Nanobody replacements against a Rhizobium RelE/ParE family toxin

The target is a type II toxin-antitoxin system RelE/ParE family toxin from Rhizobium: MVAYRFYARADEAQDKIWSDTVEASGEKPADACILGLHAYLQRLCRDRLIWRRLPQRLAVQRSAYIGRYEHHYVFLREFDSGDLGVMSVLQNV

The starting nanobody, numbered sequentially along its chain: QVQLVESGGGLVQAEGSLRLSCLVSGDTPSDYFLGWYRQAPGKQREFVARINVTGITHYADSVRGRFTISKDNSKKTLYLQMGSLQPEDTAVYYCRLLHGRIYWGQGTQVTVSS

Predicted starting complex, target first:
């Protein structure tokens, strides 16, 4: 089974997303956002066919991919093991 | 399956200190948010402190500077060191794990007398 792992920068982004959402909308929407992000990542781990390559001009690595969950872009890589690496999460606004 | 068991609650005088522990057992995921929440009588459960898998912490404003969250991965234990306790810190304290779903512990009572 393909697994996913967070880089430190992506973990920090999750913290910021959670904290910002709590301040804007409260704890329940913040939790729902993070749970949804992880459900999306689990779906990616189960179905490699939905992975989207990062446009070449933006790719730092040849195994770079981009995903979208709600108002966020998720920047991904594939490890040699086949596991999914979550490199960063950026707000899409 | 993940199970969370809190301990270390009790009665303490104002300005006192207390250390809570949360034992995490079962199939622990590698990417999770682990934290403390509390619920005072008649109030909604509120966030206290959180630590991520890489050790980054976040605190509610009401406890920043007084409480310290930490973890010991070898013992699979989350800690909350509470200092400068005040009567308004009186609550049931809950350990929570967020990954894929939310897991709660049973809670441990903390009572701060004046």
């Amino acid at each position: 089974m393909v697994a996913y792992r967070f880089y430190a920068r992506a973990d920090e982004a999750q913290d910021k997303i959670w904290s910002d959402t709590v301040e804007a909308s409260g704890e329940k929407p913040a939790d729902a956002c993070i749970l949804g992000l992880h459900a999306y990542l689990q779906r990616l781990c189960r179905d490699r066919l939905i992975w989207r390559r990062l446009p070449q001009r933006l790719a730092v690595q040849r195994s770079a991919y981009i995903g979208r969950y709600e108002h966020h872009y998720v920047f991904l890589r594939e490890f040699d093991s086949g596991d999914l690496g979550v490199m960063s999460v950026l707000q899409n606004v | 399956q993940v199970q969370l068991v809190e301990s270390g609650g009790g009665l303490v005088q104002a300005e006192g200190s207390l250390r809570l522990s949360c034992l995490v057992s079962g199939d622990t995921p590698s990417d999770y948010f682990l934290g403390w929440y509390r619920q005072a009588p008649g109030k909604q459960r509120e966030f206290v402190a959180r630590i991520n898998v890489t050790g980054i912490t976040h605190y509610a404003d009401s406890v920043r500077g007084r409480f310290t969250i930490s973890k010991d991965n070898s013992k699979k234990t989350l800690y909350l060191q509470m200092g400068s306790l005040q009567p308004e810190d009186t609550a049931v304290y809950y350990c929570r794990l967020l990954h894929g779903r939310i897991y709660w512990g049973q809670g441990t009572q903390v009572t701060v007398s004046s």

All structures and outcomes here are computed predictions, not measurements.

Problem 1. In the binder's CDR2, N52 only grazes target D11 and D15. Rate N52->W as positive, negative or null for predicted affinity.

Solution. Strongly positive, most likely, and the variant becomes the current lead. W52 lies against target D11, Q14, D15, W18 and I34 and hydrogen bonds to D15. The neighbouring binder backbone gains bonds to D11, although contacts with target Y4 and F6 go. The large indole probably covers helical surface that asparagine leaves bare.

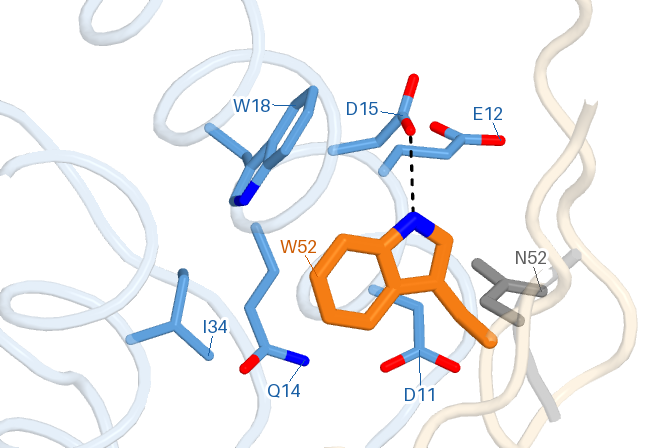
N52->W near target D11, Q14, D15, W18 and I34, with the old side chain gray, the new one orange and target residues blue. Here and below, any dashes link polar atoms that lie close in one sampled model; the text goes by what most predictions agree on, which may be fewer bonds.

Problem 2. Binder F33 (CDR1) touches target H38. In CDR2, T54 touches target A8 and hydrogen bonds to D11, while I56 rests on D11 and E12. Report the expected binding outcome of F33->L + T54->G + I56->T relative to the current lead.

Solution. Likely improved, so all three replacements are kept. L33 meets target W18, G54 retains a backbone bond to D11, and T56 hydrogen bonds to D11 and the E12 backbone. A hydroxyl plausibly suits this acidic patch better than isoleucine does, but the credit cannot be divided.

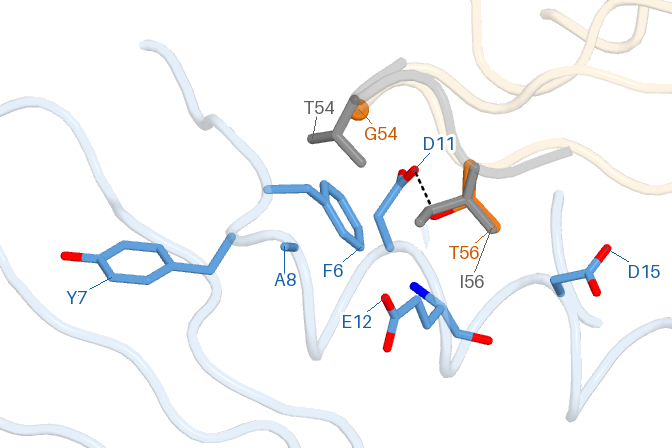
I56->T and T54->G near target A8, D11, E12 and D15.

Problem 3. Binder S30 (CDR1) has no lasting target contact. Could S30->R boost predicted binding?

Solution. No, binding likely stays level, and the current lead stands. Arginine finds no lasting partner either, so its charge apparently goes unused.

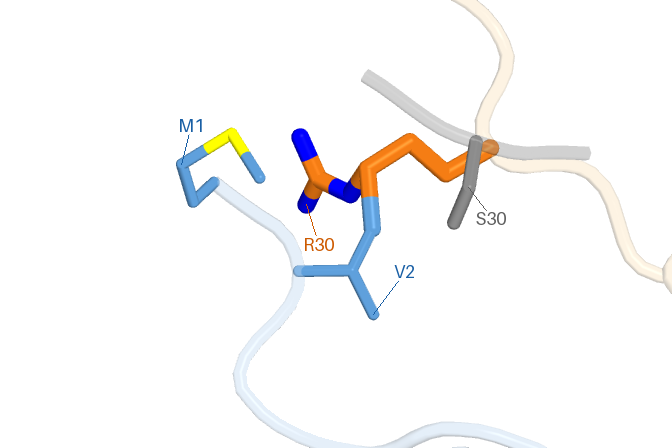
S30->R with target M1 and V2.

Problem 4. Binder T56 bonds to target D11 and E12. In CDR3, R96 forms a salt bridge with target D31, and L98 lies against D31, I34 and L35. Identify the impact of T56->K + R96->H + L98->V on predicted binding strength.

Solution. Predicted strength decreases sharply, and the variant is dropped. It cannot be placed reliably on the target, so its contacts are unknown. Losing the hydroxyl, the long cation or leucine's reach could each matter.

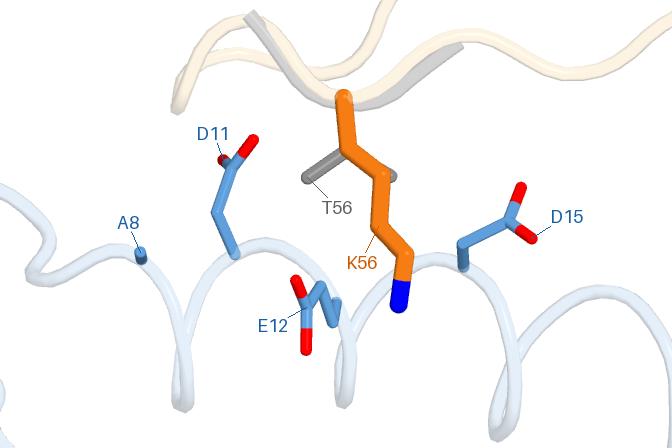
T56->K, laid onto the earlier design's pose, near target D11, E12 and D15.

Problem 5. Binder G100 (CDR3) brushes target L35. Is the G100->N variant predicted to bind more strongly or more weakly than the current lead?

Solution. Neither, it is about on par and is not kept. Asparagine also just brushes L35, and binder T56 loses touch with target D15. The amide seems to add nothing useful.

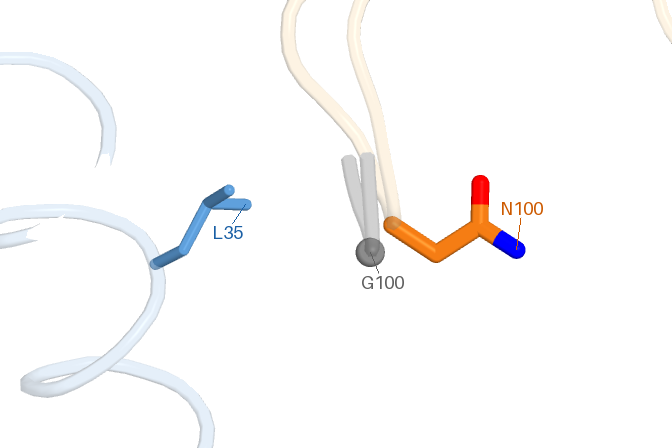
G100->N beside target L35.

Problem 6. Binder L33 rests against target W18. Does L33->Y make the modelled association less stable?

Solution. No, predicted stability is about the same, and L33 stays. Tyrosine only skims W18, which suggests that close contact from this position matters little.

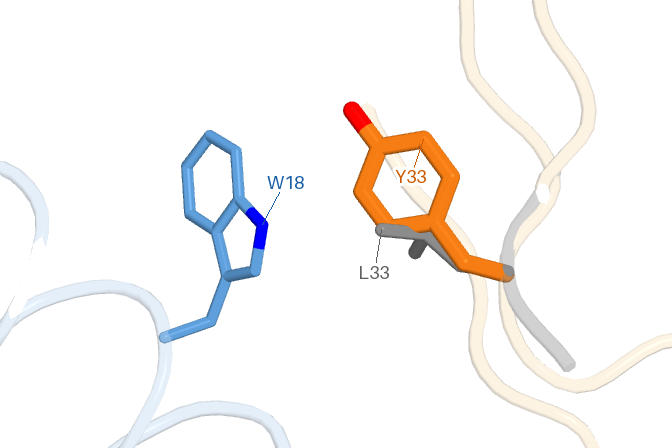
L33->Y beside target W18.

Problem 7. Binder Y32 (CDR1) touches target L35 and H38 and hydrogen bonds to Q42. Binder H58 (CDR2) bonds to target D15, and I102 (CDR3) touches D31. Rate Y32->R + H58->I + I102->R for predicted affinity.

Solution. Strongly negative, most likely, so none is kept. No dependable complex emerges. Removing an aromatic contact and a hydrogen bond while adding two charges may be too much, but no single culprit can be named.

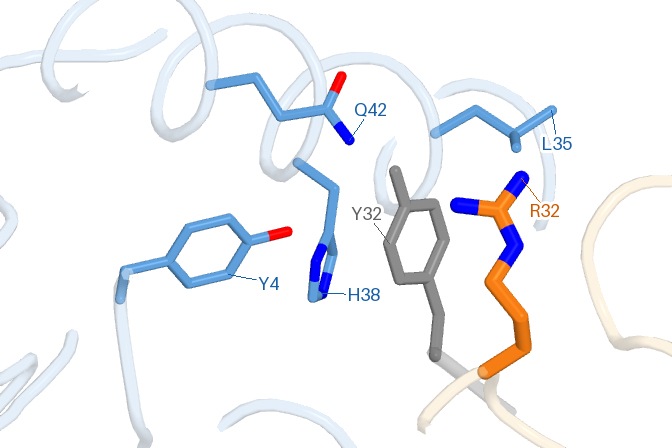
Y32->R, laid onto the earlier design's pose, near target L35, H38 and Q42.

Problem 8. Binder V53 (CDR2) sits against target F6. Report the expected binding outcome of V53->T.

Solution. Likely comparable to the current lead, which remains. Threonine gives up F6 and only grazes target D11, so the F6 contact appears dispensable.

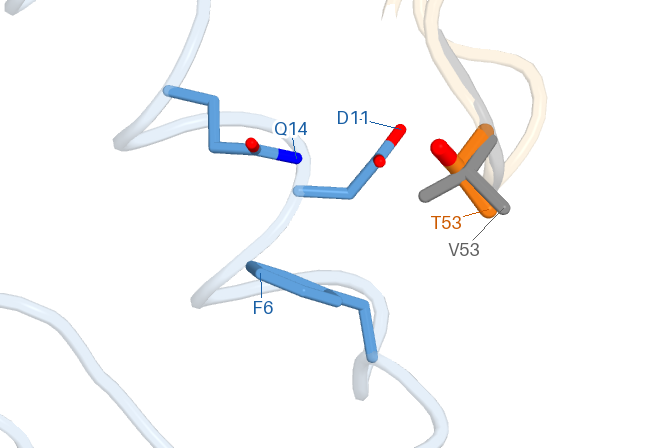
V53->T near target F6, D11 and Q14.

Problem 9. Binder T56 engages target D11, E12 and D15. In CDR3, H99 skims target L35 and I102 touches D31. Could T56->S + H99->M + I102->V boost predicted binding?

Solution. No, binding likely stays level, and the set is not adopted. S56 keeps the D11 bonds but loses E12 and D15, while M99 and V102 repeat their predecessors' contacts. Binder R96 gains a salt bridge to target E27, as binder Y37 loses its packing there and R50 its bond to target S19. Gains and losses may cancel.

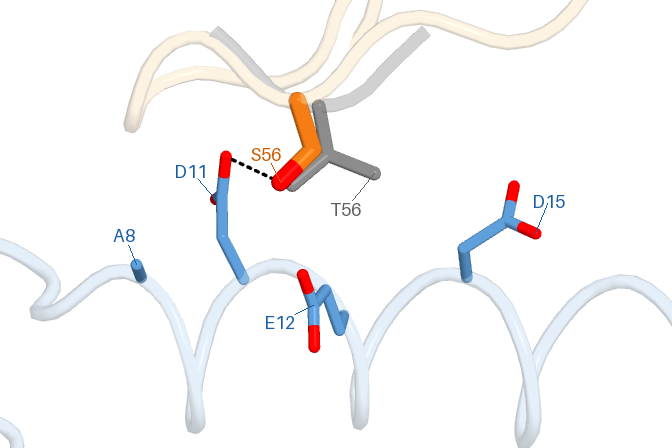
T56->S near target D11, E12 and D15.

Problem 10. Binder R50 (CDR2) forms a salt bridge with target D15, lies against W18 and hydrogen bonds to S19. Binder Y32 meets target L35, H38 and Q42, and T56 meets D11, E12 and D15. Identify the expected impact of Y32->R + R50->K + T56->S on binding strength.

Solution. Predicted strength decreases, so the current lead holds. R32 has no lasting contact, K50 retains only W18, and S56 only D11. Since S56 is tolerated in step 9, suspicion falls on the lost tyrosine ring and arginine's polar bonds.

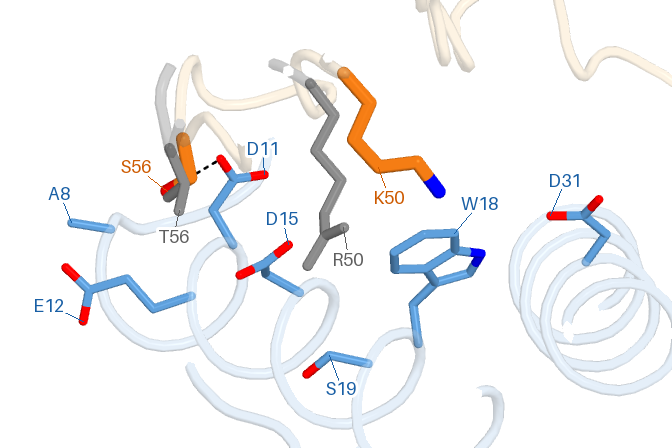
T56->S and R50->K near target D11, D15, W18 and S19.

Problem 11. Binder W52 covers target Q14, D15, W18 and I34 and bonds to D15. Is the W52->H variant expected to be a stronger or weaker binder?

Solution. Much weaker in the prediction, and W52 stays. Histidine touches only target D11, the binder shifts, and its Y32 loses target L35, H38 and Q42. As with asparagine, the smaller side chain probably cannot span this surface.

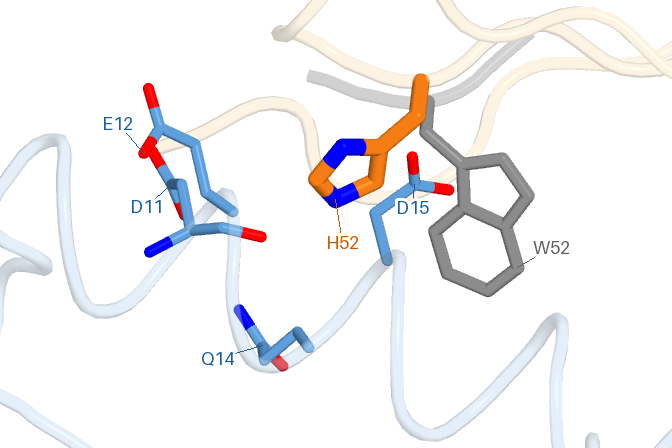
W52->H near target D11, E12, Q14 and D15, with the old binder laid onto the new pose.

Problem 12. Binder G55 (CDR2) hydrogen bonds to target D11 through its backbone. Does G55->R make the modelled association less stable?

Solution. No, predicted stability is about the same, and G55 stays. The bond survives, presumably because it needs no particular side chain, and arginine adds no salt bridge.

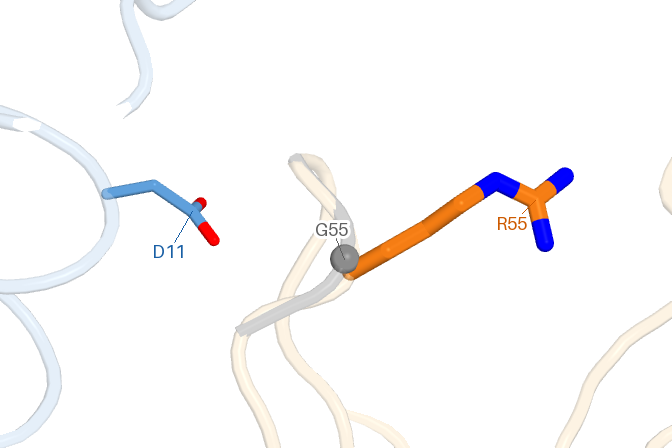
G55->R beside target D11.

Problem 13. Binder H99 makes only glancing contact with target L35. Rate H99->S for predicted affinity.

Solution. Positive, most likely, and this variant becomes the current lead. Serine has no lasting target contact, while binder Y32 gains target I34 and loses its Q42 bond. A small residue may let the loops settle, but the contacts do not clearly explain the gain.

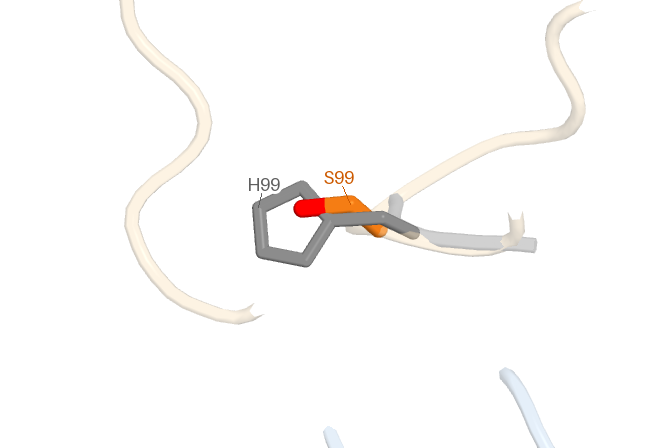
H99->S, with no target residue close enough to draw.

Problem 14. Binder T56 bonds to target D11, R96 pairs with target D31, and I102 touches D31 and L35. Report the expected binding outcome of T56->D + R96->W + I102->L.

Solution. Likely severely impaired, so the set is discarded. The prediction settles on no trustworthy arrangement. Aspartate could repel the acidic patch and tryptophan cannot form the salt bridge, though neither is tested alone.

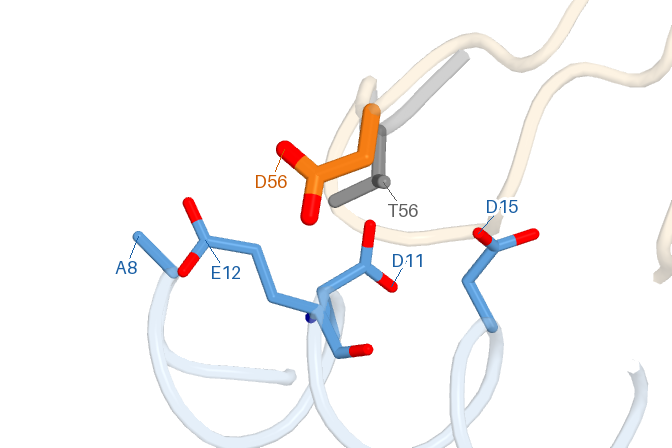
T56->D, laid onto the earlier design's pose, near target D11, E12 and D15.

Problem 15. Binder G54 makes a backbone hydrogen bond to target D11. Could G54->L boost predicted binding?

Solution. No, binding likely stays level, and G54 remains. Leucine keeps the bond and reaches target F6, Y7 and D11, while binder V53 adds a backbone bond to D11. The contacts do not explain why these additions bring no gain.

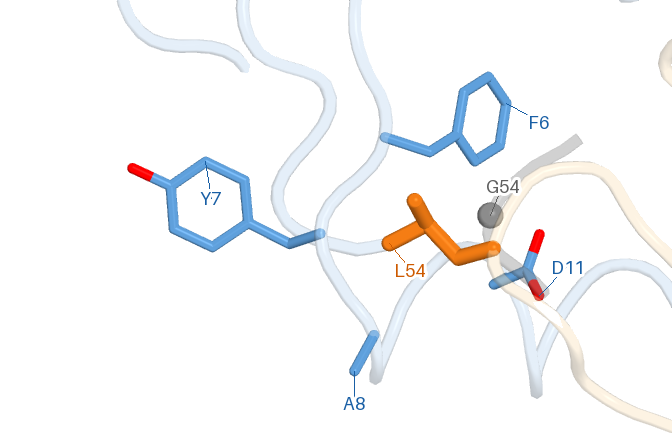
G54->L near target F6, Y7, A8 and D11.

Problem 16. Binder R50 pairs with target D15, lies against W18 and bonds to S19. Identify the impact of R50->W on predicted binding strength.

Solution. Predicted strength decreases, and R50 stays. Tryptophan still touches target W18, now joined by binder framework residue F47, but the D15 and S19 bonds vanish. Lysine loses the same bonds in step 10, suggesting that arginine's guanidinium supplies something neither bulk nor charge alone replaces.

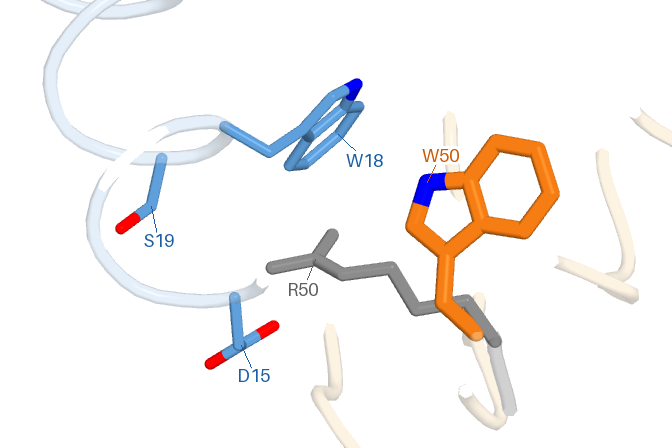
R50->W near target D15, W18 and S19.

Problem 17. Binder G100 lightly touches target L35. Is the G100->V variant predicted to be stronger or weaker than the current lead?

Solution. Weaker in the prediction, so it is dropped. Valine gets no better hold on L35. Elsewhere hydrogen bonds and a salt bridge appear, but binder Y32, Y37 and T56 lose packing against target I34, E27 and D15, respectively. Branched valine may strain a loop shape that glycine and asparagine both allow.

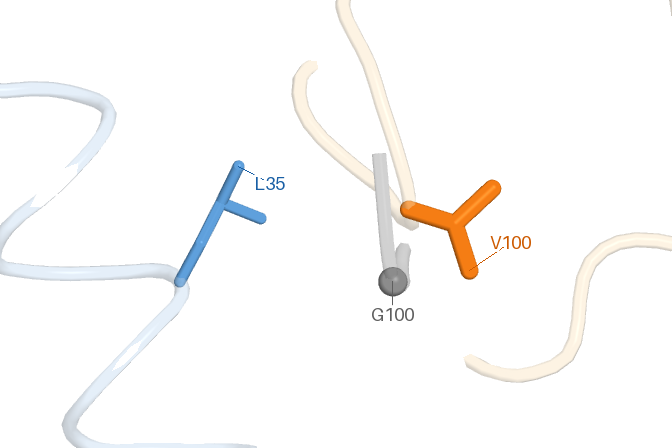
G100->V beside target L35.

Problem 18. In the current lead, binder S30 hydrogen bonds to target Y4. Does S30->T make the modelled association less stable?

Solution. No, predicted stability is about the same, and S30 stays. Threonine rests against Y4 without the bond. Together with step 3, this suggests a permissive edge position.

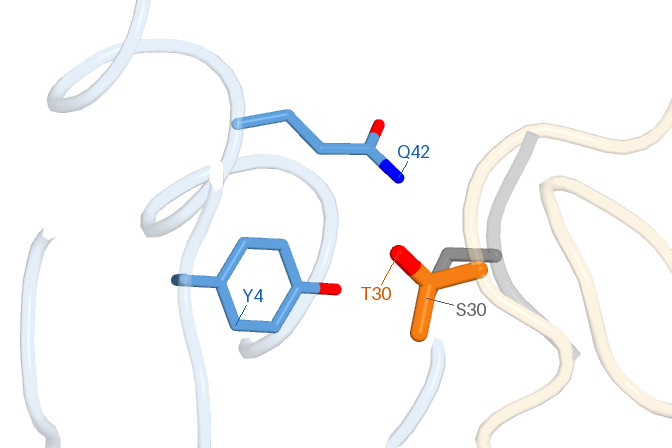
S30->T near target Y4 and Q42.

Problem 19. Binder I102 lies against target D31 and L35. Rate I102->R for predicted affinity.

Solution. Negative, most likely, and I102 stays. Arginine forms a salt bridge with D31 but loses L35. Binder Y32 trades target I34 for Q42, and binder T56 and H58 loosen their hold on target D15. Since binder R96 already pairs with D31, a second cation probably cannot repay these losses.

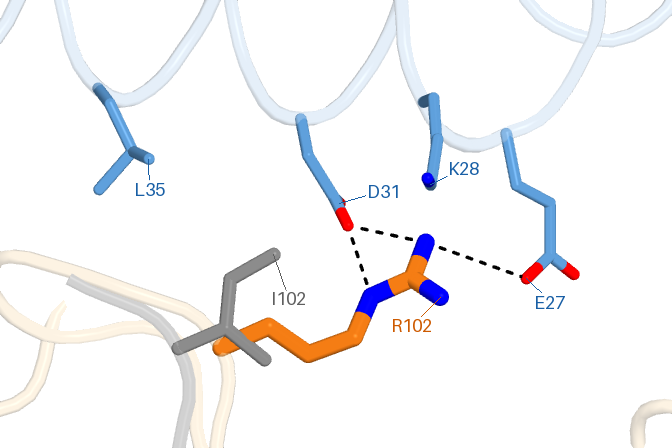
I102->R near target E27, K28, D31 and L35.

The best design overall comes from step 13 and carries F33->L + N52->W + T54->G + I56->T + H99->S. It is predicted to bind far better than the start, with a confidently modelled interface: QVQLVESGGGLVQAEGSLRLSCLVSGDTPSDYLLGWYRQAPGKQREFVARIWVGGTTHYADSVRGRFTISKDNSKKTLYLQMGSLQPEDTAVYYCRLLSGRIYWGQGTQVTVSS

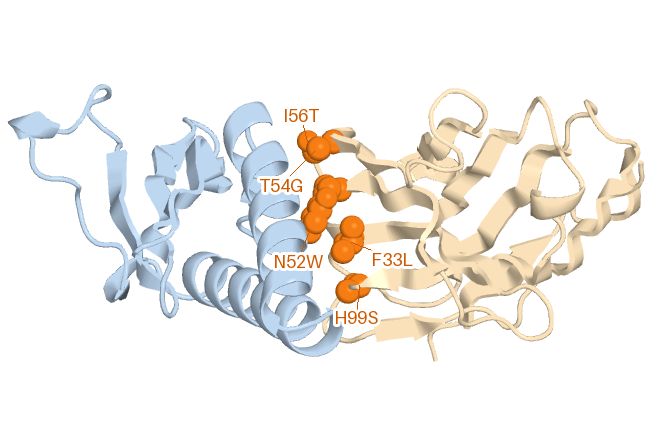
The whole final complex, with the target pale blue, the binder pale orange and side chains that differ from the start as orange spheres.

The predictions favor a binder that covers the target's nonpolar helical surface and satisfies the acids around it. The clearest preferences are tryptophan at binder position 52, spanning target Q14, D15, W18 and I34, and arginine at 50, bonding to D15 and S19. Target D11 is held by the binder backbone at 54 to 56 and a small hydroxyl side chain at 56. Binder Y32, L98 and I102 cover the region around target L35, while R96 pairs with target D31 and H58 bonds to D15, although the evidence for Y32, H58, R96 and L98 comes only from combined replacements. Serine is favored at binder position 99, and positions 30, 33, 53, 54 and 55 tolerate the alternatives tried.

The predictions disfavor a smaller residue at binder position 52, tryptophan at 50, valine at 100 and arginine at 102. Sets that replace R96 while charging position 56, or that put arginine at 32, also fare poorly. Although the site is acidic, no variant with added positive charge is predicted to bind better.